A tyrosine, set in a helical surface among prolines, leucines and valines, was the most distinctive residue of the site, with charged side chains lying around this nonpolar patch. The target was an EthD domain-containing protein from Pleosporomycetidae, and the binder was an 82-residue minibinder. All structures and binding effects described here were predicted by computation, and none was measured in a laboratory.

Target sequence: MPQDTLRVIGFLKKHPDITHEEFYEHWEKKHAPLVVPWILKHGFISYMQIHTTPTSLLSLPGAVDADGCGQMEVKDWDMFMAAMQDPYYTEVIVPDEEKFIDRKTTEVLGLKTVGVQKNFIVNGKAVDAAE

Starting binder sequence: GPIPTVNFKEFEDILERYQKKYKSEAIKKMLSYARSIHKVAEERMPDKGKLPLSAIDVLVDVYKGQIPEEMLKELKELRDRS

The two are predicted to dock like this:
Amino acid sequence: MPQDTLRVIGFLKKHPDITHEEFYEHWEKKHAPLVVPWILKHGFISYMQIHTTPTSLLSLPGAVDADGCGQMEVKDWDMFMAAMQDPYYTEVIVPDEEKFIDRKTTEVLGLKTVGVQKNFIVNGKAVDAAE
Amino acid sequence: GPIPTVNFKEFEDILERYQKKYKSEAIKKMLSYARSIHKVAEERMPDKGKLPLSAIDVLVDVYKGQIPEEMLKELKELRDRS
């Protein structure tokens, strides 16, 4: 039986008026507590934040010039769209994003993708291949 | 346009009263999220004692199977009169 899910990925640029330290602090400590109940309500499988390290930007040729990457794992597209249509998203999540994310630059960056997630190692163990 | 809101203190008081009565981990988590959402949202609200109604809806939806029915009824009544 297929166990495939969708992974939604978006790269973020920090709001110009704050420091990187302020950006990561707000994202993890203030923003995540707003997002988690909404994730749980809509049955998303995972939510994670990838905080871009300054060293990786300086040392990795071809690295995306982004300040972070948000990722969510969902059962299907209908589940994701239902979450995006929840008034909570526009009334609580988006207004808070405006405090620490440069939404215009993030949108222009355009580094978003959605795709079927294929898993080969989960919790340190191989997913069984066909014998 | 203006969004529907609820009085945060009334919501918080209900959660605190039932937490005292039941000492539930679910109610404790619900209270923690409610306070976090209120702290962030009030910075944008014209009336700092208000919480978006959608926040109550999210929290109730998440926790409705984990909280006492009498508590759920009281929360729905608060929502409906707001």
């Amino acid at each position: 039986m297929p166990q495939d899910t969708l992974r939604v990925i978006g790269f973020l640029k920090k709001h110009p008026d704050i420091t990187h330290e302020e950006f990561y602090e707000h994202w993890e400590k203030k923003h995540a507590p707003l997002v988690v109940p909404w994730i749980l309500k809509h049955g998303f499988i995972s939510y994670m934040q990838i905080h871009t390290t300054p060293t990786s930007l300086l040392s990795l040729p071809g690295a995306v010039d982004a300040d972070g990457c948000g990722q969510m794992e969902v059962k299907d597209w209908d589940m994701f769209m239902a979450a995006m249509q929840d008034p909570y998203y526009t009334e609580v999540i988006v207004p808070d994003e405006e405090k620490f994310i440069d939404r215009k630059t993030t949108e222009v960056l355009g580094l978003k993708t959605v795709g079927v997630q294929k898993n080969f190692i989960v919790n340190g163990k191989a997913v069984d291949a066909a014998e | 346009g203006p969004i529907p809101t609820v009085n945060f203190k009334e919501f918080e008081d209900i959660l605190e009263r039932y937490q005292k009565k039941y000492k539930s981990e679910a109610i404790k988590k619900m209270l923690s999220y409610a306070r976090s959402i209120h702290k962030v949202a009030e910075e944008r609200m014209p009336d700092k004692g208000k919480l978006p109604l959608s926040a109550i809806d999210v929290l109730v939806d998440v926790y409705k199977g984990q909280i006492p029915e009498e508590m759920l009824k009281e929360l729905k009544e608060l929502r409906d009169r707001s």

The binder met the site mainly through its second and third helices, which covered the target's Tyr88, Leu34 and Pro37 and formed salt bridges to its Lys41, Glu98 and Lys99. Each step mutated the binder and compared the result with the reference, the best design up to that point.

Step 1 changed Ile3 to His, in a loop, and Asp61 to Gln, in helix 3, and the variant was expected to be a weaker binder than the starting design. His3 added a hydrogen bond to the target's Glu91, against which the binder's Pro52 now also packed. Neutral Gln61 still touched the target's Lys41 but lost the salt bridge, which may have outweighed those gains.

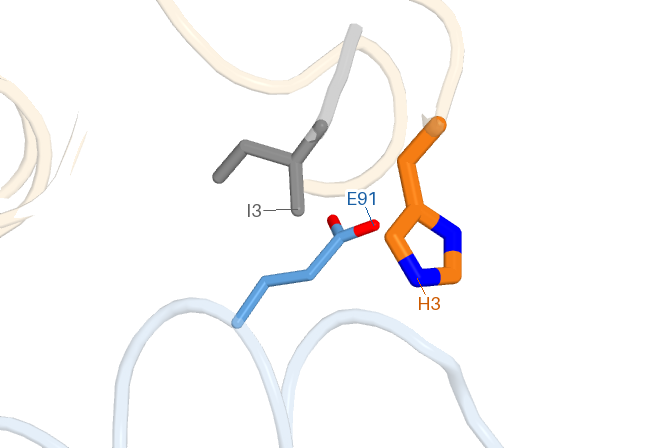
Ile3 to His beside the target's Glu91, with the old side chain in gray, the new one in orange and target residues in blue. These views use one predicted model apiece and draw its polar contacts as dashes; only those that persist from model to model count as bonds in the text.

Step 2 combined Ile37 to Val, Glu43 to Val, Val58 to Ala and Asp61 to Pro. A much weaker binder was expected, and the complex could not be modelled reliably. The mutations trimmed side chains that had covered the target's Leu34, Pro37 and Tyr88 and removed the acids paired with its Lys99 and Lys41. Proline may also have disrupted helix 3.

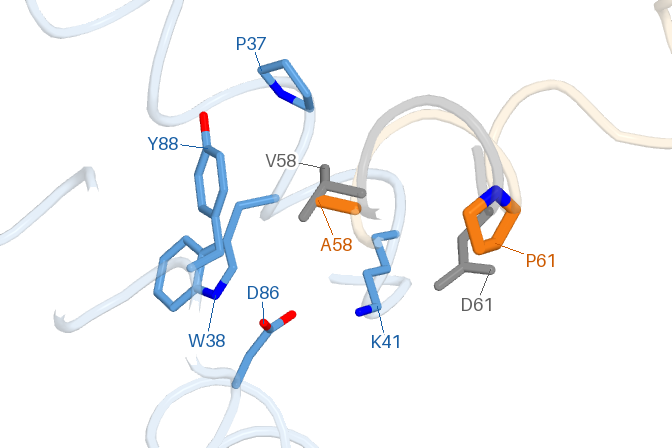
Val58 to Ala and Asp61 to Pro, overlaid on the earlier pose near the target's Pro37, Lys41 and Tyr88.

In step 3, Ile37 to Phe, Val40 to Tyr, Arg44 to Val and Val58 to Tyr gave what was expected to be a far weaker binder, with no dependable placement. Aromatic rings replaced compact side chains that had rested on the target's Leu34, Pro37 and Tyr88, possibly crowding the interface. Valine also could not keep Arg44's salt bridge to the target's Glu98.

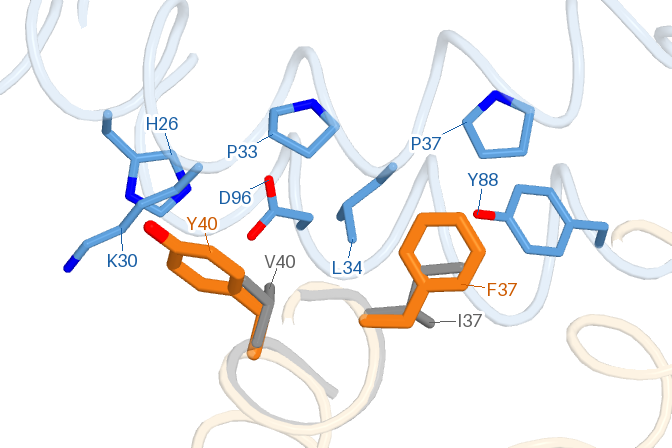
Val40 to Tyr and Ile37 to Phe, overlaid on the earlier pose near the target's Leu34, Tyr88 and Asp96.

Step 4 changed Tyr33 to Phe in helix 2, and the variant was expected to bind about as well as the reference. Either ring lay against the target's Pro33, Val36 and Pro37, suggesting that the hydroxyl added little on this nonpolar surface. The reference kept its tyrosine.

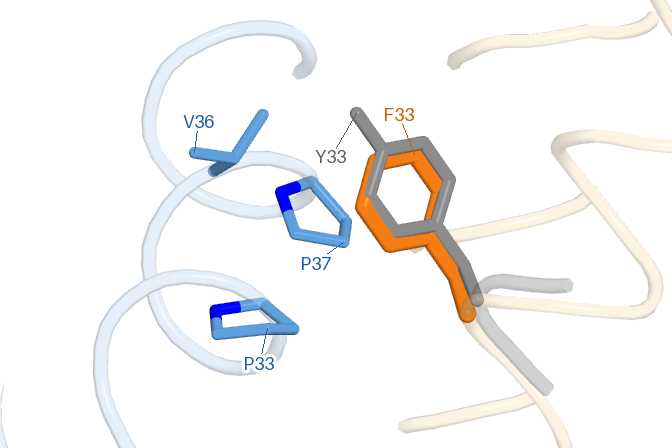
Tyr33 to Phe beside the target's Pro33, Val36 and Pro37.

Ser36 to Leu and Ala55 to Pro, in step 5, were expected to make a much weaker binder. Ser36 had only grazed the target's Pro33 and Leu34, while Ala55 had sat against its Tyr88. The variant's position was uncertain, but leucine may have lacked room, or proline may have distorted helix 3.

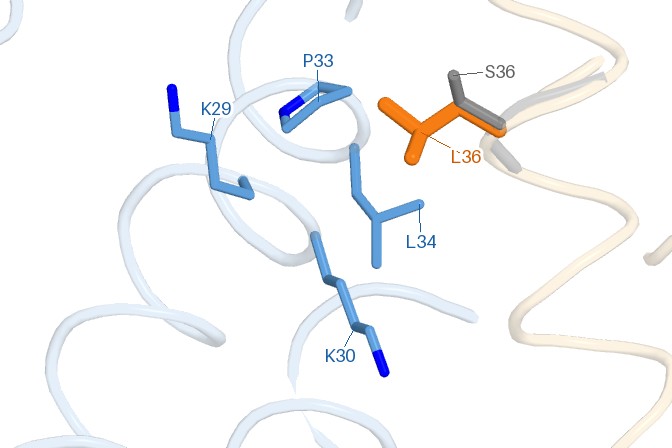
Ser36 to Leu, overlaid on the earlier pose near the target's Lys30, Pro33 and Leu34.

Step 6 changed Glu42 to Lys in helix 2. The result was expected to be a stronger binder and became the reference. Neither side chain touched the target consistently, and the binder's Tyr33 lost its contact with the target's Pro33, so the contacts did not explain the gain.

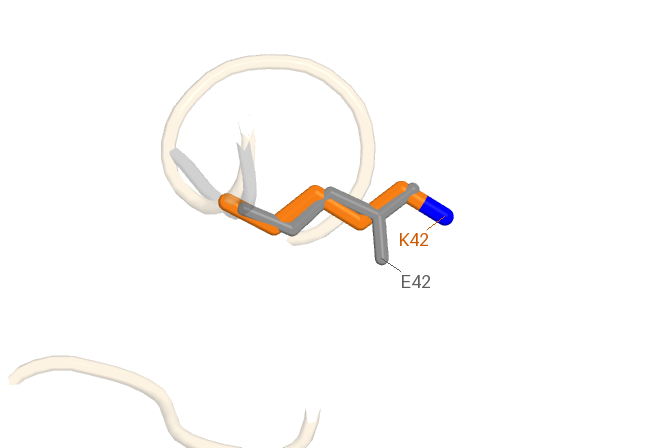
Glu42 to Lys, with no target residue close enough to be drawn.

With Val58 to Ala and Asp61 to Glu, step 7 was expected to yield a far weaker binder, and no trustworthy complex emerged. Val58 had reached across the target's Pro37, Lys41 and Tyr88, a span that alanine probably could not fill. Glutamate preserved the charge that had paired with Lys41, although its extra length may have suited the pairing less.

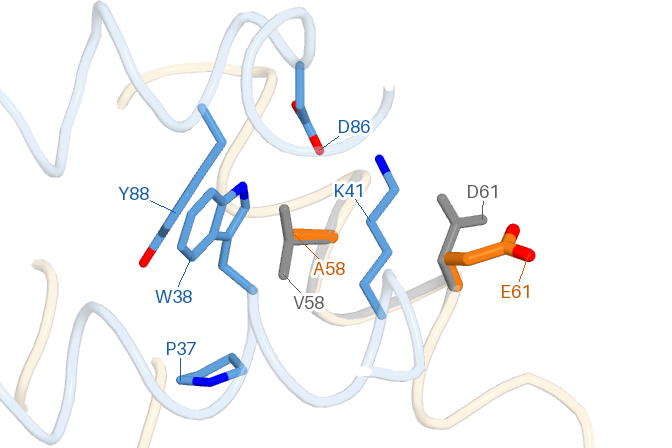
Val58 to Ala and Asp61 to Glu, overlaid on the earlier pose near the target's Pro37, Lys41 and Tyr88.

Step 8 made the single mutation Val62 to Met, which was expected to produce a much weaker binder. The valine, in helix 3, had packed against the target's Leu40 and Lys41, whereas the variant found no reliable pose. Methionine is also nonpolar, so its length was the likelier problem.

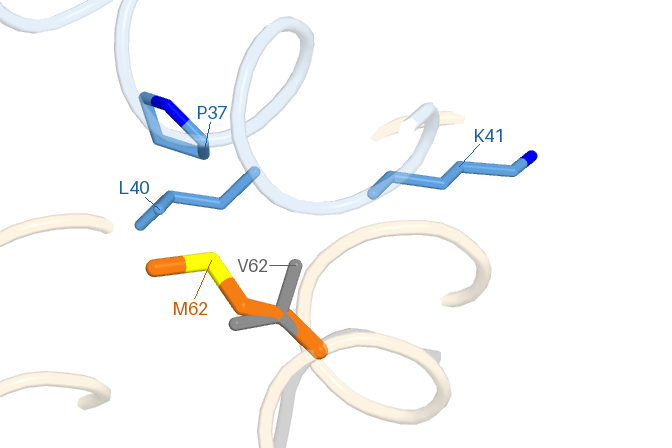
Val62 to Met, overlaid on the earlier pose near the target's Pro37, Leu40 and Lys41.

Step 9 brought together Ile37 to Val, Ala55 to Asn, Val58 to Ala and Leu59 to Trp. This design was expected to be a far weaker binder and could not be placed with confidence. All the original residues had lain against the target's Tyr88 or Pro37. Smaller, bulkier and more polar replacements together probably spoiled that nonpolar fit.

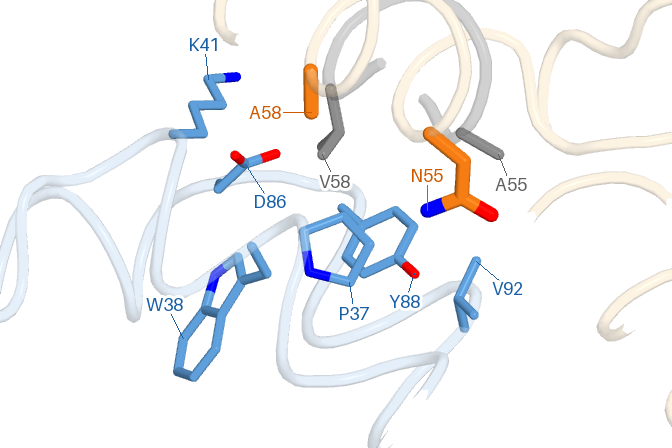
Val58 to Ala and Ala55 to Asn, overlaid on the earlier pose near the target's Pro37 and Tyr88.

Step 10 introduced Ile37 to Glu, Glu43 to Asp, Ser54 to Ala and Ala55 to Leu, and a much weaker binder was expected. The pose was unresolved, leaving several possible causes. Glu37 put a charge where isoleucine had covered the target's Leu34 and Tyr88, and Leu55 added bulk beside the same tyrosine. Ala54 lacked the hydroxyl for a hydrogen bond to the target's Glu91, while Asp43 had less reach toward its Lys99.

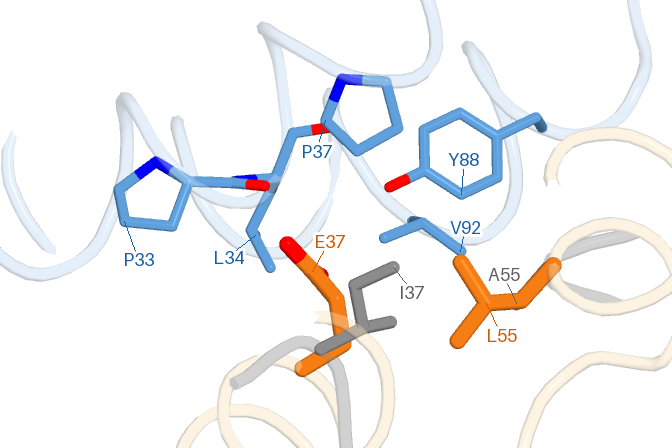
Ile37 to Glu and Ala55 to Leu, overlaid on the earlier pose near the target's Leu34, Tyr88 and Val92.

Tyr33 to Gly, Ile37 to Met, Val40 to Trp and Val62 to Phe made up step 11, whose product was expected to be a far weaker binder. Its placement was also in doubt. Glycine removed the ring that had lain on the target's Val36 and Pro37, and the large aromatics may not have fitted where valines had met its Leu34 and Leu40.

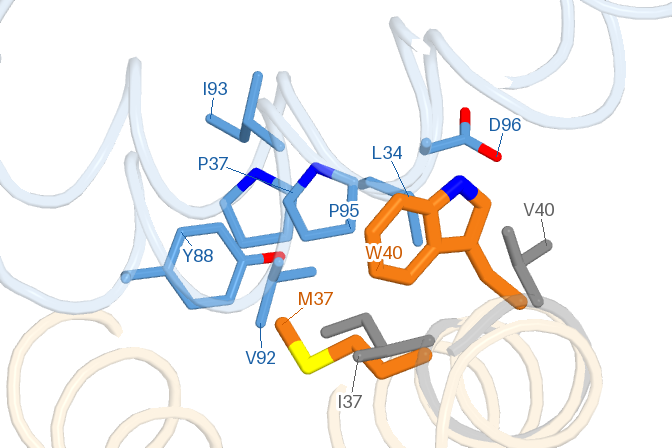
Val40 to Trp and Ile37 to Met, overlaid on the earlier pose near the target's Leu34, Tyr88 and Asp96.

Step 12 changed Ile37 to Val, Arg44 to Lys, Ala55 to Thr and Asp61 to Gln. The variant was expected to be a much weaker binder, though its contacts could still be traced. Val37 kept the target's Leu34 but exchanged Tyr88 for Val92, and Thr55 only brushed those last two. Lys44 retained the salt bridge to the target's Glu98 but no longer touched Lys99, and Gln61 gave up the bridge to Lys41. That lost charge pair and the looser cover over Tyr88 were plausible causes.

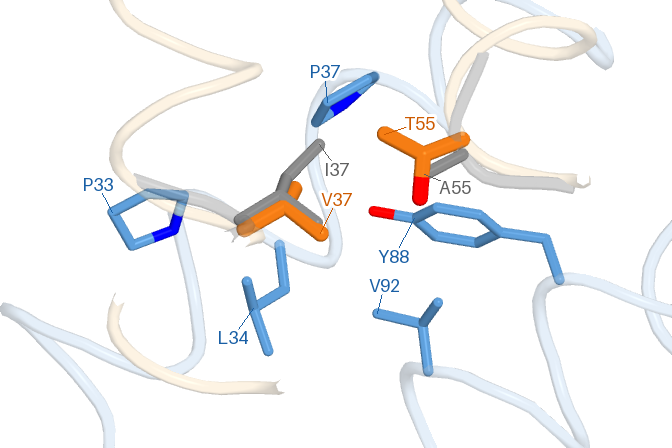
Ile37 to Val and Ala55 to Thr beside the target's Leu34, Tyr88 and Val92.

In step 13, Asp57 to Thr and Val62 to Ala, both in helix 3, gave a design expected to be a stronger binder, and it replaced the reference. Thr57 lightly touched the target's Lys41, where aspartate had made no lasting contact. Ala62 kept the target's Leu40 and Lys41 and added Pro37. Elsewhere, the binder's Val58 reached the target's Trp38 and Tyr33 regained the target's Pro33, while Arg44 left Lys99. The smaller residue at 62 may have let the helix settle closer, though neither mutation was tested alone.

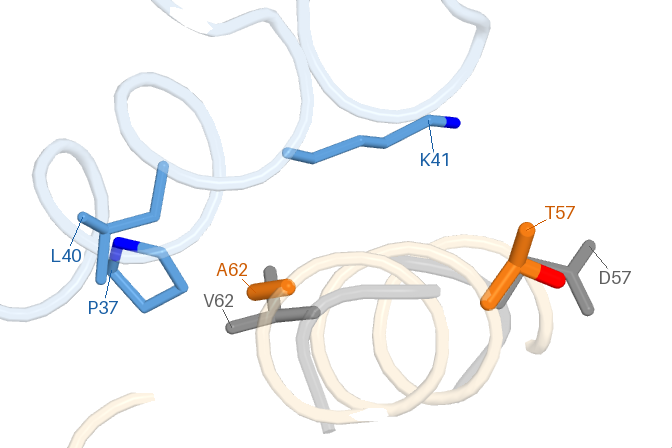
Val62 to Ala and Asp57 to Thr beside the target's Pro37, Leu40 and Lys41.

Step 14 tried Leu59 to Tyr by itself, and the expectation was a far weaker binder. Leucine had rested on the target's Pro37, but the variant had no well-defined pose. A rigid, bulky ring probably fitted poorly here, which would also agree with the tryptophan variant in step 9.

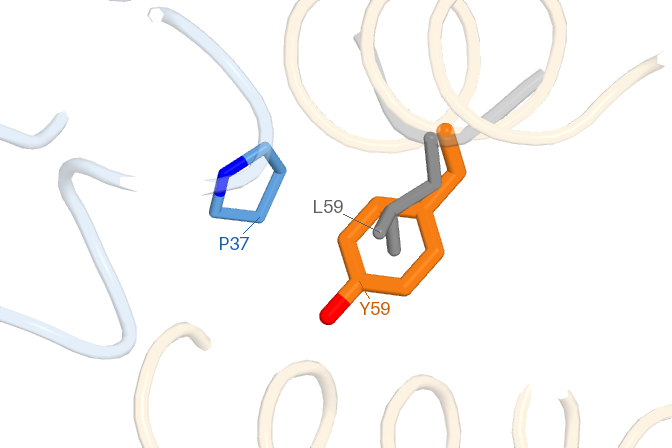
Leu59 to Tyr beside the target's Pro37.

Step 15 paired Ile37 to Ser with Val58 to Ala, giving what was expected to be a much weaker binder with no reliable complex. Between them, the original side chains had covered the target's Leu34, Pro37, Trp38, Lys41 and Tyr88. Shrinking both, and making one polar, likely hollowed out the center of the interface.

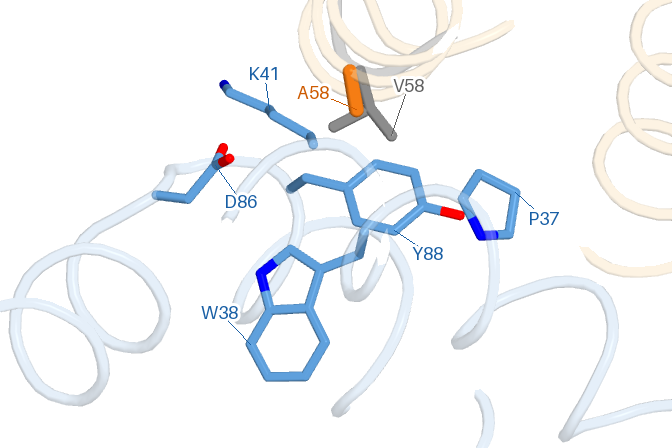
Val58 to Ala, overlaid on the earlier pose near the target's Pro37, Trp38, Lys41 and Tyr88.

Step 16 combined Ile37 to Val, Lys39 to Glu, Arg44 to Asp and Ile56 to Met. The design was expected to be a stronger binder and became the reference. Asp44 gave up arginine's contacts with the target's Pro95 and Glu98 and formed a salt bridge with its Lys99. Val37 held the target's Leu34 but not Tyr88, and the binder's Val40 gained the target's Lys30. Positions 39 and 56 made no steady contact before or after. The new charge pair may have helped, but it was not isolated. Val37 was evidently tolerable here, suggesting that the accompanying mutations mattered in its earlier appearances.

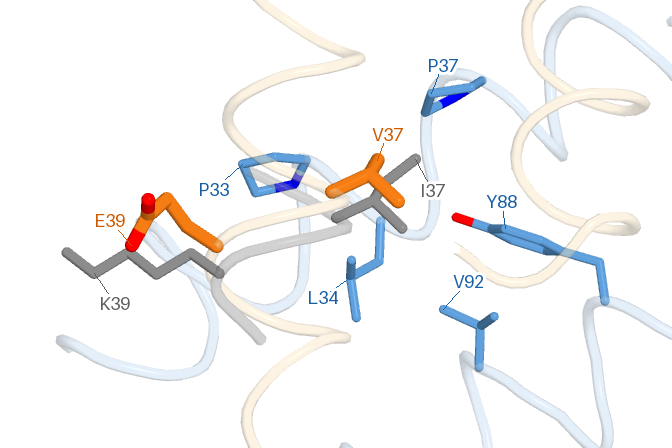
Ile37 to Val and Lys39 to Glu, shown with the target's Leu34, Pro37 and Tyr88.

This design, carrying the mutations of steps 6, 13 and 16, was the best overall. It was expected to be a far stronger binder than the start, and its interface was modelled with confidence.

Final binder sequence: GPIPTVNFKEFEDILERYQKKYKSEAIKKMLSYARSVHEVAKEDMPDKGKLPLSAMTVLVDAYKGQIPEEMLKELKELRDRS

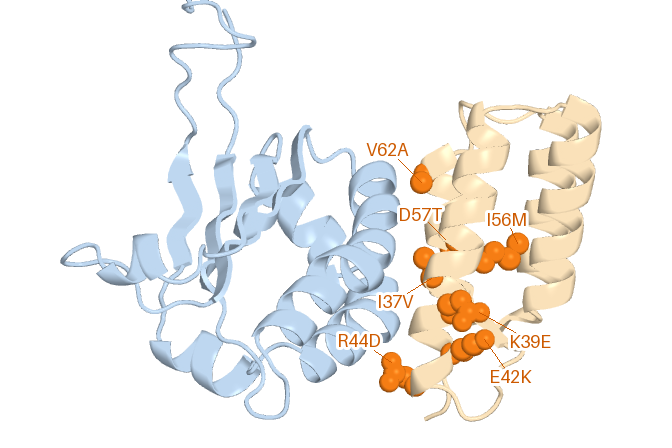
The whole final complex, with the target in pale blue, the binder in pale orange and the side chains that differ from the start as orange spheres.

The predictions favored a close nonpolar fit over the target's Leu34, Pro37 and Tyr88. On the binder, that meant an aromatic ring at 33, valine or isoleucine at 37, valine at 40 and 58, leucine at 59, and small residues at 55 and 62. Around this core, the best design placed Ser54 against the target's Glu91 and used acids to meet its lysines: Asp61 for Lys41, Glu43 for Lys30 and Lys99, and Asp44 for Lys99.

The clearest things to avoid were Met62 and Tyr59, each sharply unfavorable alone. Every variant that replaced Ala55, Val58 or Asp61, or put a large aromatic at 40, was also predicted to be a weaker binder, although those mutations always came with others.